Researcher: The target is the Fe-S cluster assembly protein HesB from Pseudonocardiaceae.

Target sequence: MLVLTPAAVAVVNTLTTAQGWSEDAGLRISAADAPEEGRLQVELAPEPAAQDQVLADSGARVFLDPSAASTLDDKVLDADIDEQGAAHFVLGAQTNDNHTP

Starting minibinder: GPPWTYGRNVTIDPERGRAWLFLELEDPEGEVAIYAILLPPDPEERRRLVERLARRIERALAEGPENPFEALREIVREVLQ

Backbone model:
Amino acid sequence: MLVLTPAAVAVVNTLTTAQGWSEDAGLRISAADAPEEGRLQVELAPEPAAQDQVLADSGARVFLDPSAASTLDDKVLDADIDEQGAAHFVLGAQTNDNHTP
Amino acid sequence: GPPWTYGRNVTIDPERGRAWLFLELEDPEGEVAIYAILLPPDPEERRRLVERLARRIERALAEGPENPFEALREIVREVLQ
């Protein structure tokens, strides 16, 4: 199952709150229908699709279509907001790496 | 083509007139970076910004940078400045 860091939870909450949709809104990650292998598509969605996996943590919601849920099963979503105010997400492997600043 | 994949996607809120640009970059090892950028509310300014970003990103990535994630980060910084 995809794991969200506390920073990712905070950033997702910031984006969905800024969008101003319902509390059902979340960050949606899906496999693109493109023929390219492994490409992910990311968007803000007002609600999950019928077959999405829904991850919820402290009001942050992430929706994964079945393909993305499988692809990201062993990943961690991390995030920050840069100095320009743009949100930046990173998906990486679930390892017990020591993240030293 | 390059060994990484690049995509962009726009989410529009017509009720509030807000739009978000998502930029996605994935390398062959599975590392993914995603930027979410709030676009200006004016449709013309929005289109110009997206086009400027797209041109700079595609040009820089086509040159085969050593670190495509850093190249993307720098372009986002410059354009949003």
């Amino acid at each position: 199952m995809l794991v969200l860091t506390p920073a990712a939870v905070a950033v997702v909450n910031t984006l969905t709150t800024a969008q101003g949709w319902s509390e059902d809104a979340g960050l949606r990650i899906s496999a693109a229908d493109a023929p390219e292998e492994g490409r992910l598509q990311v968007e803000l969605a007002p609600e999950p699709a019928a077959q999405d996996q829904v991850l919820a943590d402290s009001g942050a919601r992430v929706f994964l279509d079945p393909s993305a849920a499988s692809t990201l099963d062993d990943k961690v979503l991390d995030a920050d907001i840069d100095e320009q105010g743009a949100a930046h997400f990173v998906l990486g492997a679930q390892t017990n790496d020591n993240h030293t600043p | 083509g390059p060994p990484w994949t690049y995509g962009r996607n726009v989410t529009i809120d017509p009720e509030r007139g807000r739009a978000w640009l998502f930029l996605e970059l994935e390398d062959p090892e599975g590392e993914v970076a995603i930027y979410a950028i709030l676009l200006p509310p004016d449709p013309e300014e929005r289109r110009r910004l997206v086009e400027r970003l797209a041109r700079r990103i595609e040009r820089a990535l086509a040159e085969g940078p050593e670190n495509p994630f850093e190249a993307l980060r720098e372009i986002v910084r410059e354009v949003l400045q």

Modeller: Every structure and effect discussed here comes from a computed prediction, not a measurement.

Researcher: The first round is Phe22Ala, in the binder's second strand, where Phe22 rests against target Val42 and Glu43. Rate the edit: is it predicted to help, hurt or be neutral?

Modeller: It hurts the predicted binding badly, and no dependable complex emerges. The ring probably supplies essential nonpolar packing that a methyl group cannot replace. The starting design remains the reference.

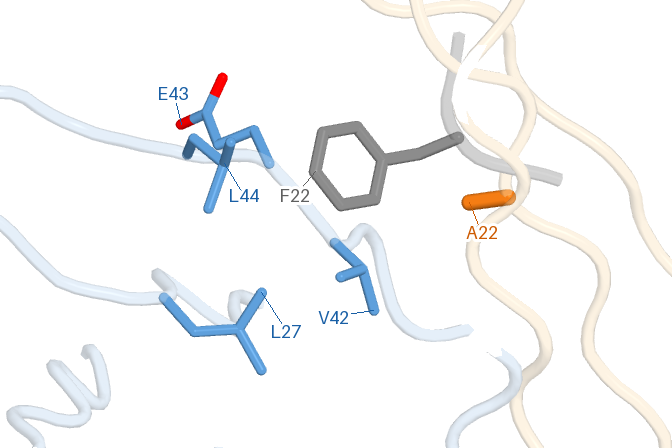
Phe22Ala beside target Leu27, Val42, Glu43 and Leu44, with the old side chain gray, the new one orange and target residues blue. Dashes in these pictures mark polar contacts in a single prediction; a bond that most other predictions lack is treated as absent in the text.

Researcher: Val32, in the binder's third strand, touches target Leu91 and forms a backbone hydrogen bond with it. Is Val32Ala worth pursuing for binding?

Modeller: Yes, it is predicted to bind far better, and becomes the reference. Ala32 keeps both interactions, while binder Arg16 gains contact with target Gly20, and binder Glu24 with target Gln41. A smaller side chain may let the paired strands settle more comfortably.

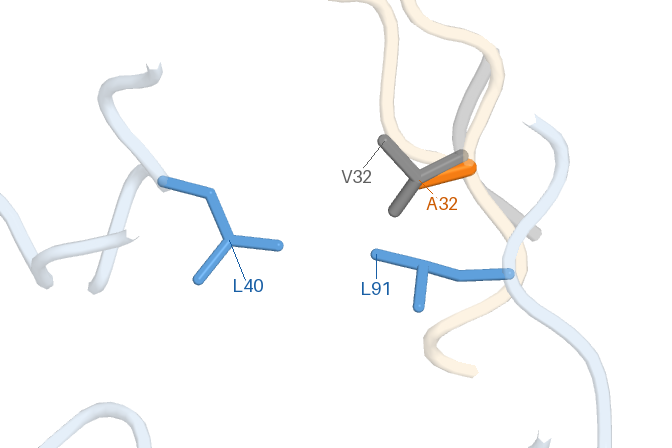
Val32Ala with target Leu40 and Leu91.

Researcher: Binder Arg18 hydrogen-bonds to the backbone of target Ala18. Binder Glu24 forms a salt bridge with target Arg39 and contacts Gln41 and Val42, while binder Gly30 grazes target Lys75 and Leu91. Are Arg18Gln, Glu24Gln and Gly30Val together likely to reinforce the interaction?

Modeller: No, they likely undermine it severely, leaving the binder without a reliable placement. Two charges disappear and a flexible glycine becomes a branched residue, but those effects cannot be separated. The reference stays.

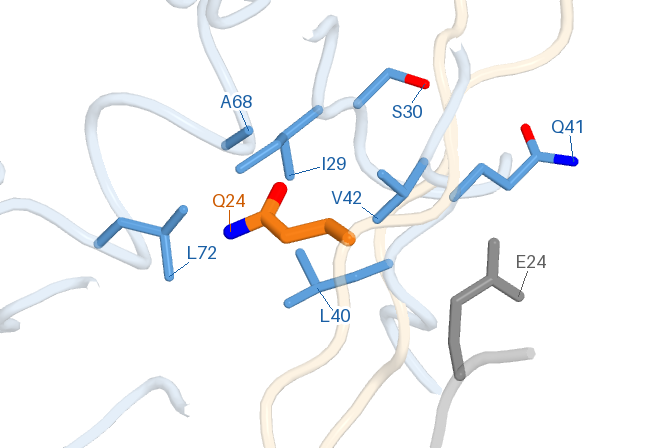
Glu24Gln overlaid on the reference pose, near target Leu40, Gln41 and Val42.

Researcher: Binder Ala33, in the third strand, only brushes target His88 and Phe89. Relative to the reference, would Ala33Ser be expected to raise or lower binding?

Modeller: Neither; predicted binding is about the same, so the edit is not kept. The new hydroxyl hydrogen-bonds to target His88, but binder Glu26 loses its packing against target Leu40. The two may offset each other.

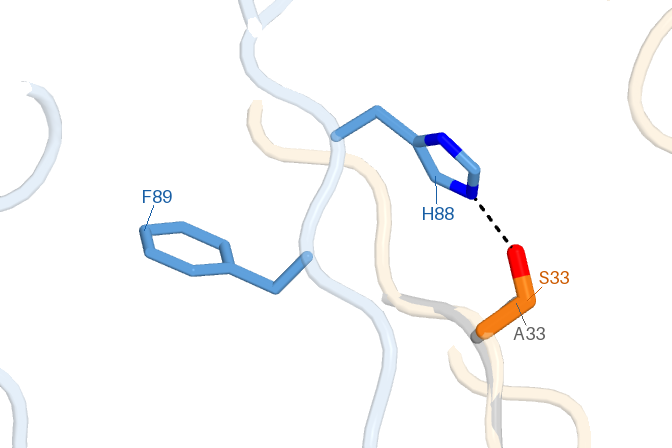
Ala33Ser with target His88 and Phe89.

Researcher: Next come Trp20Phe, Glu24Val and Glu31Leu. Binder Trp20 lies against target Leu15, Ala18 and Leu44 and hydrogen-bonds to Gln19. Binder Glu24 has its contacts with target Arg39, Gln41 and Val42, and binder Glu31 skims target Leu91, Gly92 and Pro101. Tell me whether the variant gains or loses predicted affinity.

Modeller: It gains predicted affinity, and all three edits enter the reference. Phe20 sits against target Leu15, Gln19 and Leu44, Val24 against target Val42, and Leu31 makes only light contact. Binder Thr5, Asn9 and Glu26 pick up contacts with target Gly38, Val42 and Arg39, respectively. Nonpolar side chains may suit this surface well enough to outweigh the lost salt bridge and hydrogen bonds, though no single edit can be credited.

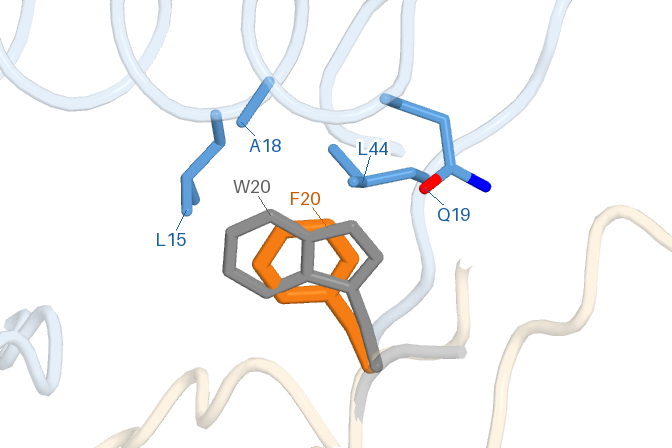
Trp20Phe with target Leu15, Ala18, Gln19 and Leu44.

Researcher: Binder Thr5, in the first strand, touches target Gly38. Binder Ala19 has no consistent target contact, and binder Tyr35 leans on target His88. Rate Thr5Arg, Ala19Gly and Tyr35Trp together: helpful, harmful or neutral?

Modeller: Very harmful to predicted binding, so none is kept. Arg5 hydrogen-bonds to the backbone of target Glu37 but approaches the like charge of Arg39. Trp35 stays on target His88, and Gly19 just reaches target Gln19. Glycine may loosen the binder's second strand, although the contacts don't establish a cause.

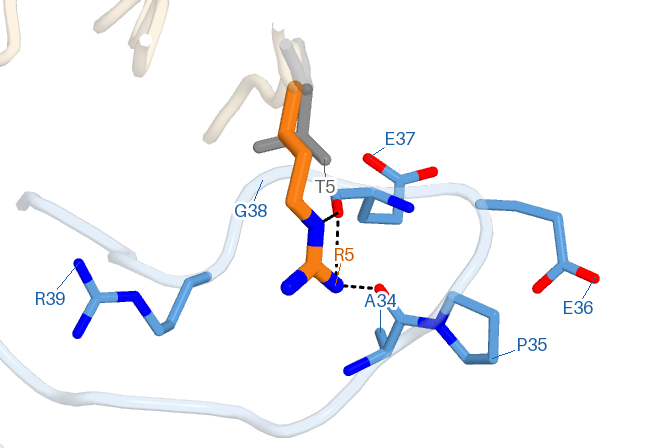
Thr5Arg near target Glu37, Gly38 and Arg39.

Researcher: Now Thr5Arg comes with Tyr6Lys and Gln81Met. Besides Thr5 on target Gly38, binder Tyr6 lightly touches target Glu37, and the binder's terminal Gln81 grazes target Gln84. Is this variant worth pursuing for binding?

Modeller: No, it is predicted to bind far worse, and the reference stands. Arg5 lies on target Gly38, Lys6 finds no lasting partner, and Met81 remains peripheral. Binder Thr11 loses its contacts with target Leu44, and binder Asp13 its hydrogen bond to target Trp21. That suggests the first strand shifts, without showing which edit moves it.

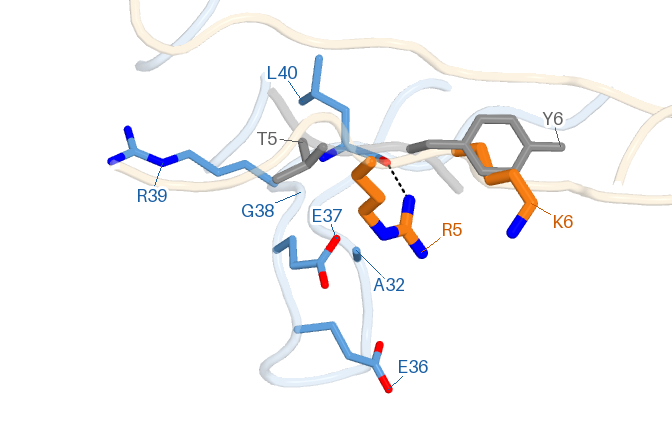
Thr5Arg and Tyr6Lys near target Glu37, Gly38 and Arg39.

Researcher: Binder Asp13 touches and hydrogen-bonds to target Trp21. Binder Glu26 lies along target Gly38, Arg39 and Leu40, bonding to the backbone of the latter two, and binder Ala32 pairs with target Leu91. Is the interaction likely to be reinforced by Asp13Ala, Glu26Asp and Ala32Met?

Modeller: No, it is likely undermined, and the reference is unchanged. Ala13 still touches target Trp21 but loses the hydrogen bond. Asp26 trades its backbone bonds for a salt bridge with target Arg39. Met32 keeps its pairing and reaches target Leu40, while binder Ile34 loses contact with target Leu91. Shorter reach at 26 and crowding at 32 are both plausible costs.

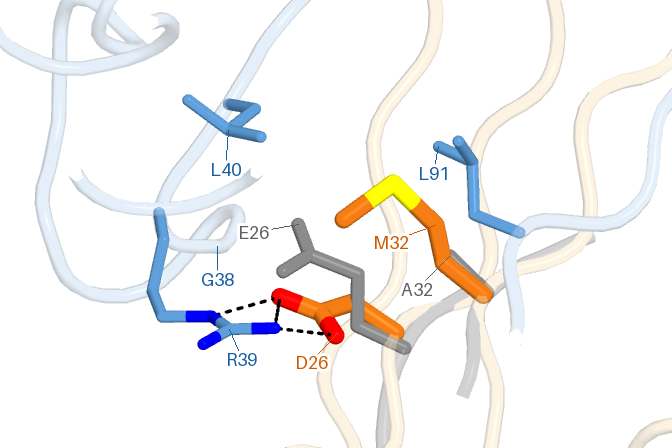
Ala32Met and Glu26Asp with target Gly38, Arg39, Leu40 and Leu91.

Researcher: These three binder residues make only faint contact: Tyr6 with target Glu37, Arg16 with target Gln19 and Gly20, and Gly30 with target Lys75 and Leu91. Would Tyr6Thr, Arg16Asp and Gly30Met be expected to raise or lower binding?

Modeller: Lower it sharply, most likely. No credible binding position is found, and the edits are dropped. Such light contacts don't explain the loss; Tyr6 or Gly30 might help hold the binder's own shape.

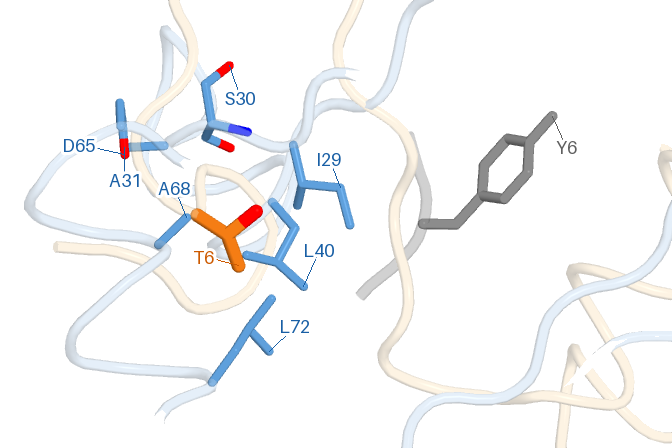
Tyr6Thr overlaid on the reference pose, with target residues including Ile29, Ser30 and Leu40.

Researcher: Consider Ile12Val, Glu26Gln and Ile34Lys. Binder Ile12 grazes target Gln19, and binder Glu26 holds the target's Gly38 to Leu40 stretch. Binder Ile34 nestles against target Val42, Phe89 and Leu91, pairing its backbone with Phe89. Does the variant gain or lose predicted affinity?

Modeller: It loses a great deal of predicted affinity, with no trustworthy complex, so the reference holds. Placing a charged lysine in that hydrophobic patch is the likeliest problem, although the other edits may contribute.

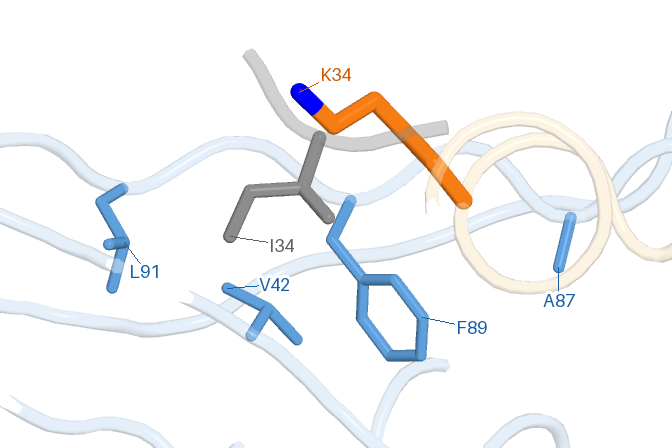
Ile34Lys overlaid on the reference pose, with target Val42, Ala87, Phe89 and Leu91.

Researcher: Binder Phe20 covers target Leu15, Gln19 and Leu44, binder Glu26 bonds to the backbone of target Arg39 and Leu40, and binder Tyr35 meets target His88. How do Phe20His, Glu26Asp and Tyr35Trp rate: helpful, harmful or neutral?

Modeller: They hurt predicted binding greatly and are not kept. The complex is too uncertain to read contacts from. Histidine is a more polar partner for two leucines, and aspartate shortens the reach at 26, so either could be responsible.

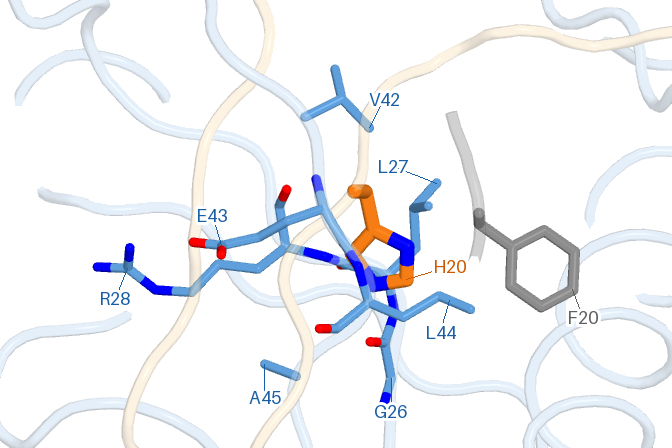
Phe20His overlaid on the reference pose, near target Leu27, Val42, Glu43 and Leu44.

Researcher: Binder Arg18 bonds to the backbone of target Ala18 and touches Gln19. With binder Glu26 and Tyr35 placed as before, is a variant with Arg18Lys, Glu26Asp and Tyr35Ala worth pursuing?

Modeller: No, predicted binding is far worse, without a settled pose, and the reference remains. Alanine removes the ring that meets target His88, and lysine offers fewer hydrogen-bond donors than arginine. Every variant with Asp26 so far ranks lower, which is suggestive, but it always comes with other edits.

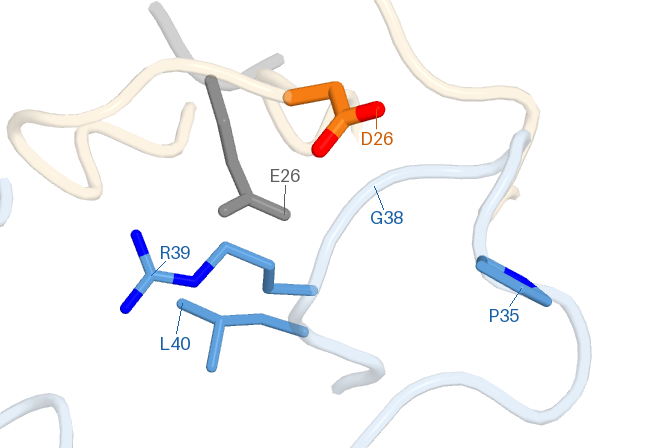
Glu26Asp overlaid on the reference pose, with target Pro35, Gly38, Arg39 and Leu40.

Researcher: Binder Gly30 skims target Lys75 and Leu91, binder Ile34 fills the patch at target Val42, Phe89 and Leu91, and Leu80, in the binder's second helix, touches target Gln84. Are Gly30Asn, Ile34Tyr and Leu80Met likely to reinforce the interaction?

Modeller: No, they likely weaken it heavily. The binder's position is unresolved, and none is carried forward. Tyrosine may be too bulky and polar for the space isoleucine fills, and losing Gly30 may also matter.

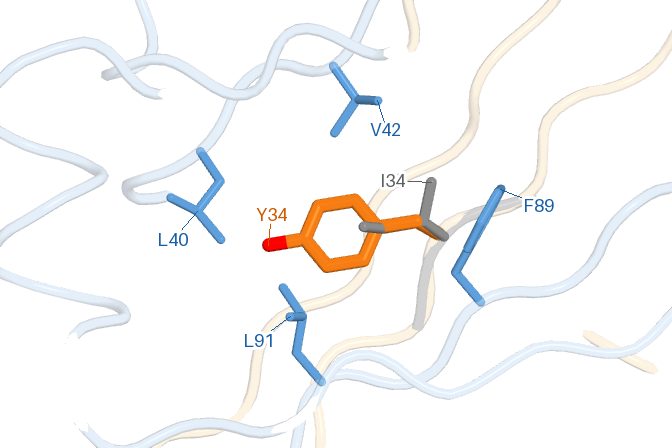
Ile34Tyr overlaid on the reference pose, with target Leu40, Val42, Phe89 and Leu91.

Researcher: Binder Phe20 sits on target Leu15, Gln19 and Leu44, and binder Ala33 brushes target His88 and Phe89. Ile57, in the binder's first helix, has no regular target contact. Would Phe20Trp, Ala33Ser and Ile57Val be expected to raise or lower binding?

Modeller: Neither; they likely leave it about the same, and the reference stays. Trp20 covers both target leucines and hydrogen-bonds to Gln19, Ser33 bonds to target His88, and Val57 stays off the interface. Either large aromatic ring seems acceptable at 20.

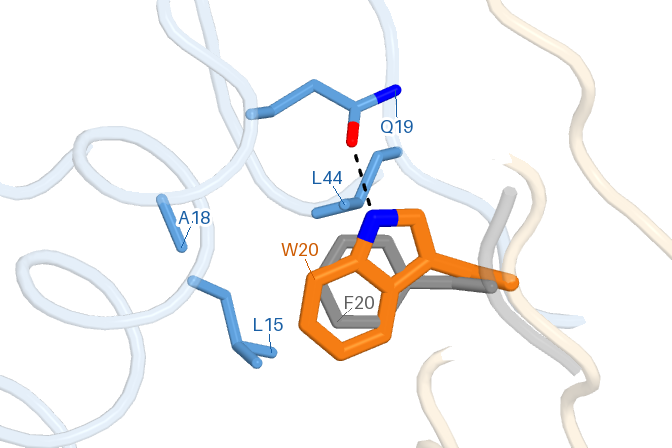
Phe20Trp with target Leu15, Ala18, Gln19 and Leu44.

Researcher: Now take Thr5Arg, Ala33Ser and Tyr35Trp. Binder Thr5 touches target Gly38, while binder Ala33 and Tyr35 flank target His88. Tell me whether this variant gains or loses predicted affinity.

Modeller: It gains predicted affinity and becomes the reference. Arg5 lies against target Glu37 and Arg39, Ser33 bonds to target His88, and Trp35 spreads across target Asp82, Ala86 and His88, though binder Ala36 loses contact with target Leu15. The broader ring may help, but no edit is isolated. The earlier variant with Arg5 and Trp35 has Ala19Gly instead of Ala33Ser and ranks far lower, suggesting that the glycine is costly or that these edits need the serine.

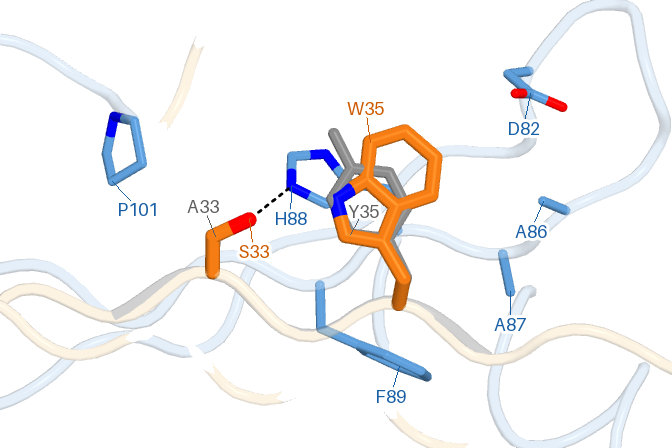
Tyr35Trp and Ala33Ser near target Asp82, Ala86, His88 and Phe89.

Researcher: Binder Arg16 touches target Gly20 and bonds to its backbone, binder Val24 rests on target Val42, and binder Ser33 bonds to target His88. Rate Arg16Asn, Val24Tyr and Ser33Asn: do they help, hurt or do neither?

Modeller: They hurt predicted binding and are left out. Asn16 bonds to the backbone of target Gln19 instead, and Asn33 keeps the bond to target His88. Tyr24 leaves target Val42 for Gly38 and Leu40, while binder Glu26 loses target Leu40 and binder Trp35 loses target Asp82. The tyrosine may be displacing Glu26.

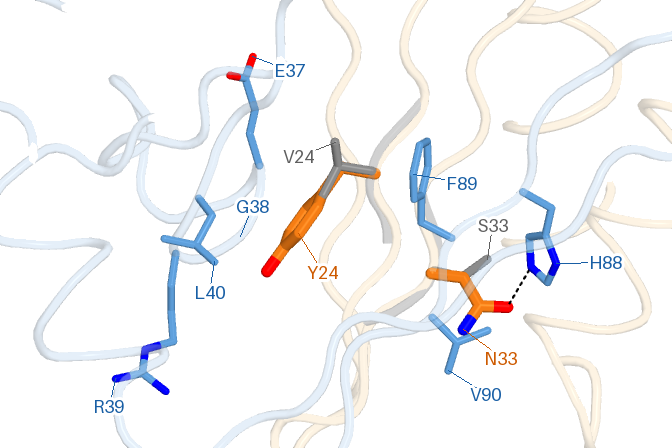
Val24Tyr and Ser33Asn near target Gly38, Leu40 and His88.

Researcher: Leu38, in the binder's third strand, makes only glancing contact with target Gln19. Is Leu38Gln worth pursuing?

Modeller: Not for binding, which is predicted to be essentially unchanged, so the reference keeps leucine. Gln38 has no persistent target contact, suggesting that this position contributes little.

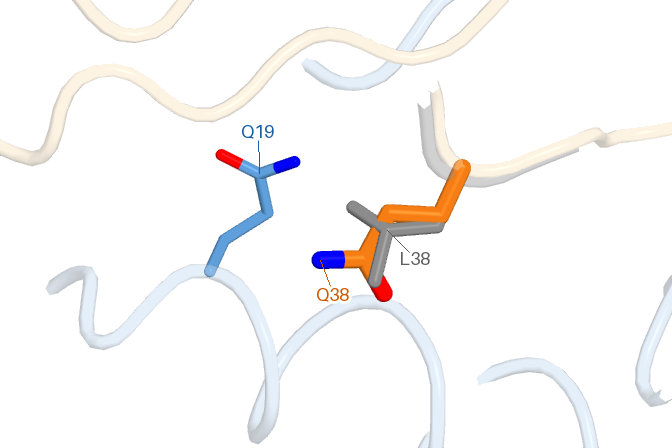
Leu38Gln with target Gln19.

Researcher: Which design is best overall?

Modeller: The one carrying Thr5Arg, Trp20Phe, Glu24Val, Glu31Leu, Val32Ala, Ala33Ser and Tyr35Trp. It is predicted to bind far better than the start, with a confidently modelled interface.

Final sequence: GPPWRYGRNVTIDPERGRAFLFLVLEDPEGLASIWAILLPPDPEERRRLVERLARRIERALAEGPENPFEALREIVREVLQ

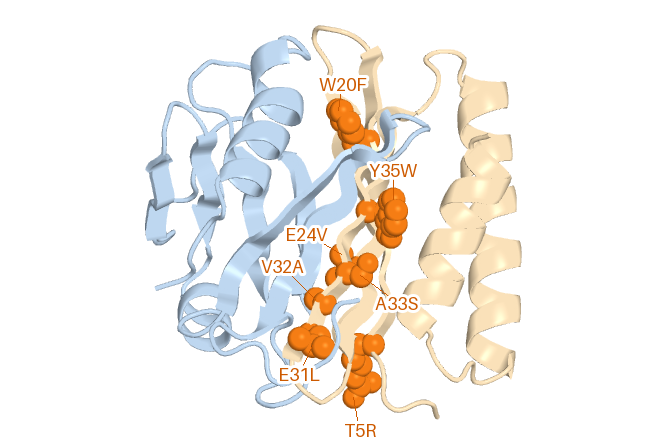
The whole final complex, with the target pale blue, the binder pale orange and side chains that differ from the start as orange spheres.

Researcher: What does this target want from a binder?

Modeller: The predictions favor a strand whose backbone pairs, at binder positions 32, 34 and 36, with target Leu91, Phe89 and Ala87. Beside it they favor nonpolar packing: Phe22 against target Leu27, Val42, Glu43 and Leu44, and a small alanine at 32. Those two have the clearest support, from single edits.

Combined edits point more tentatively to isoleucine at 34, phenylalanine or tryptophan at 20, and valine at 24. Around that core, the predictions favor Glu26 reaching the backbone of target Leu40, and Ser33 with Trp35 at target His88, although the serine alone adds nothing.

Avoid stripping the ring from 22 or enlarging 32. Be wary of charge or extra bulk at 34, shortening Glu26, and replacing Tyr6, Ala19 or Gly30, though each of these appears only alongside other edits.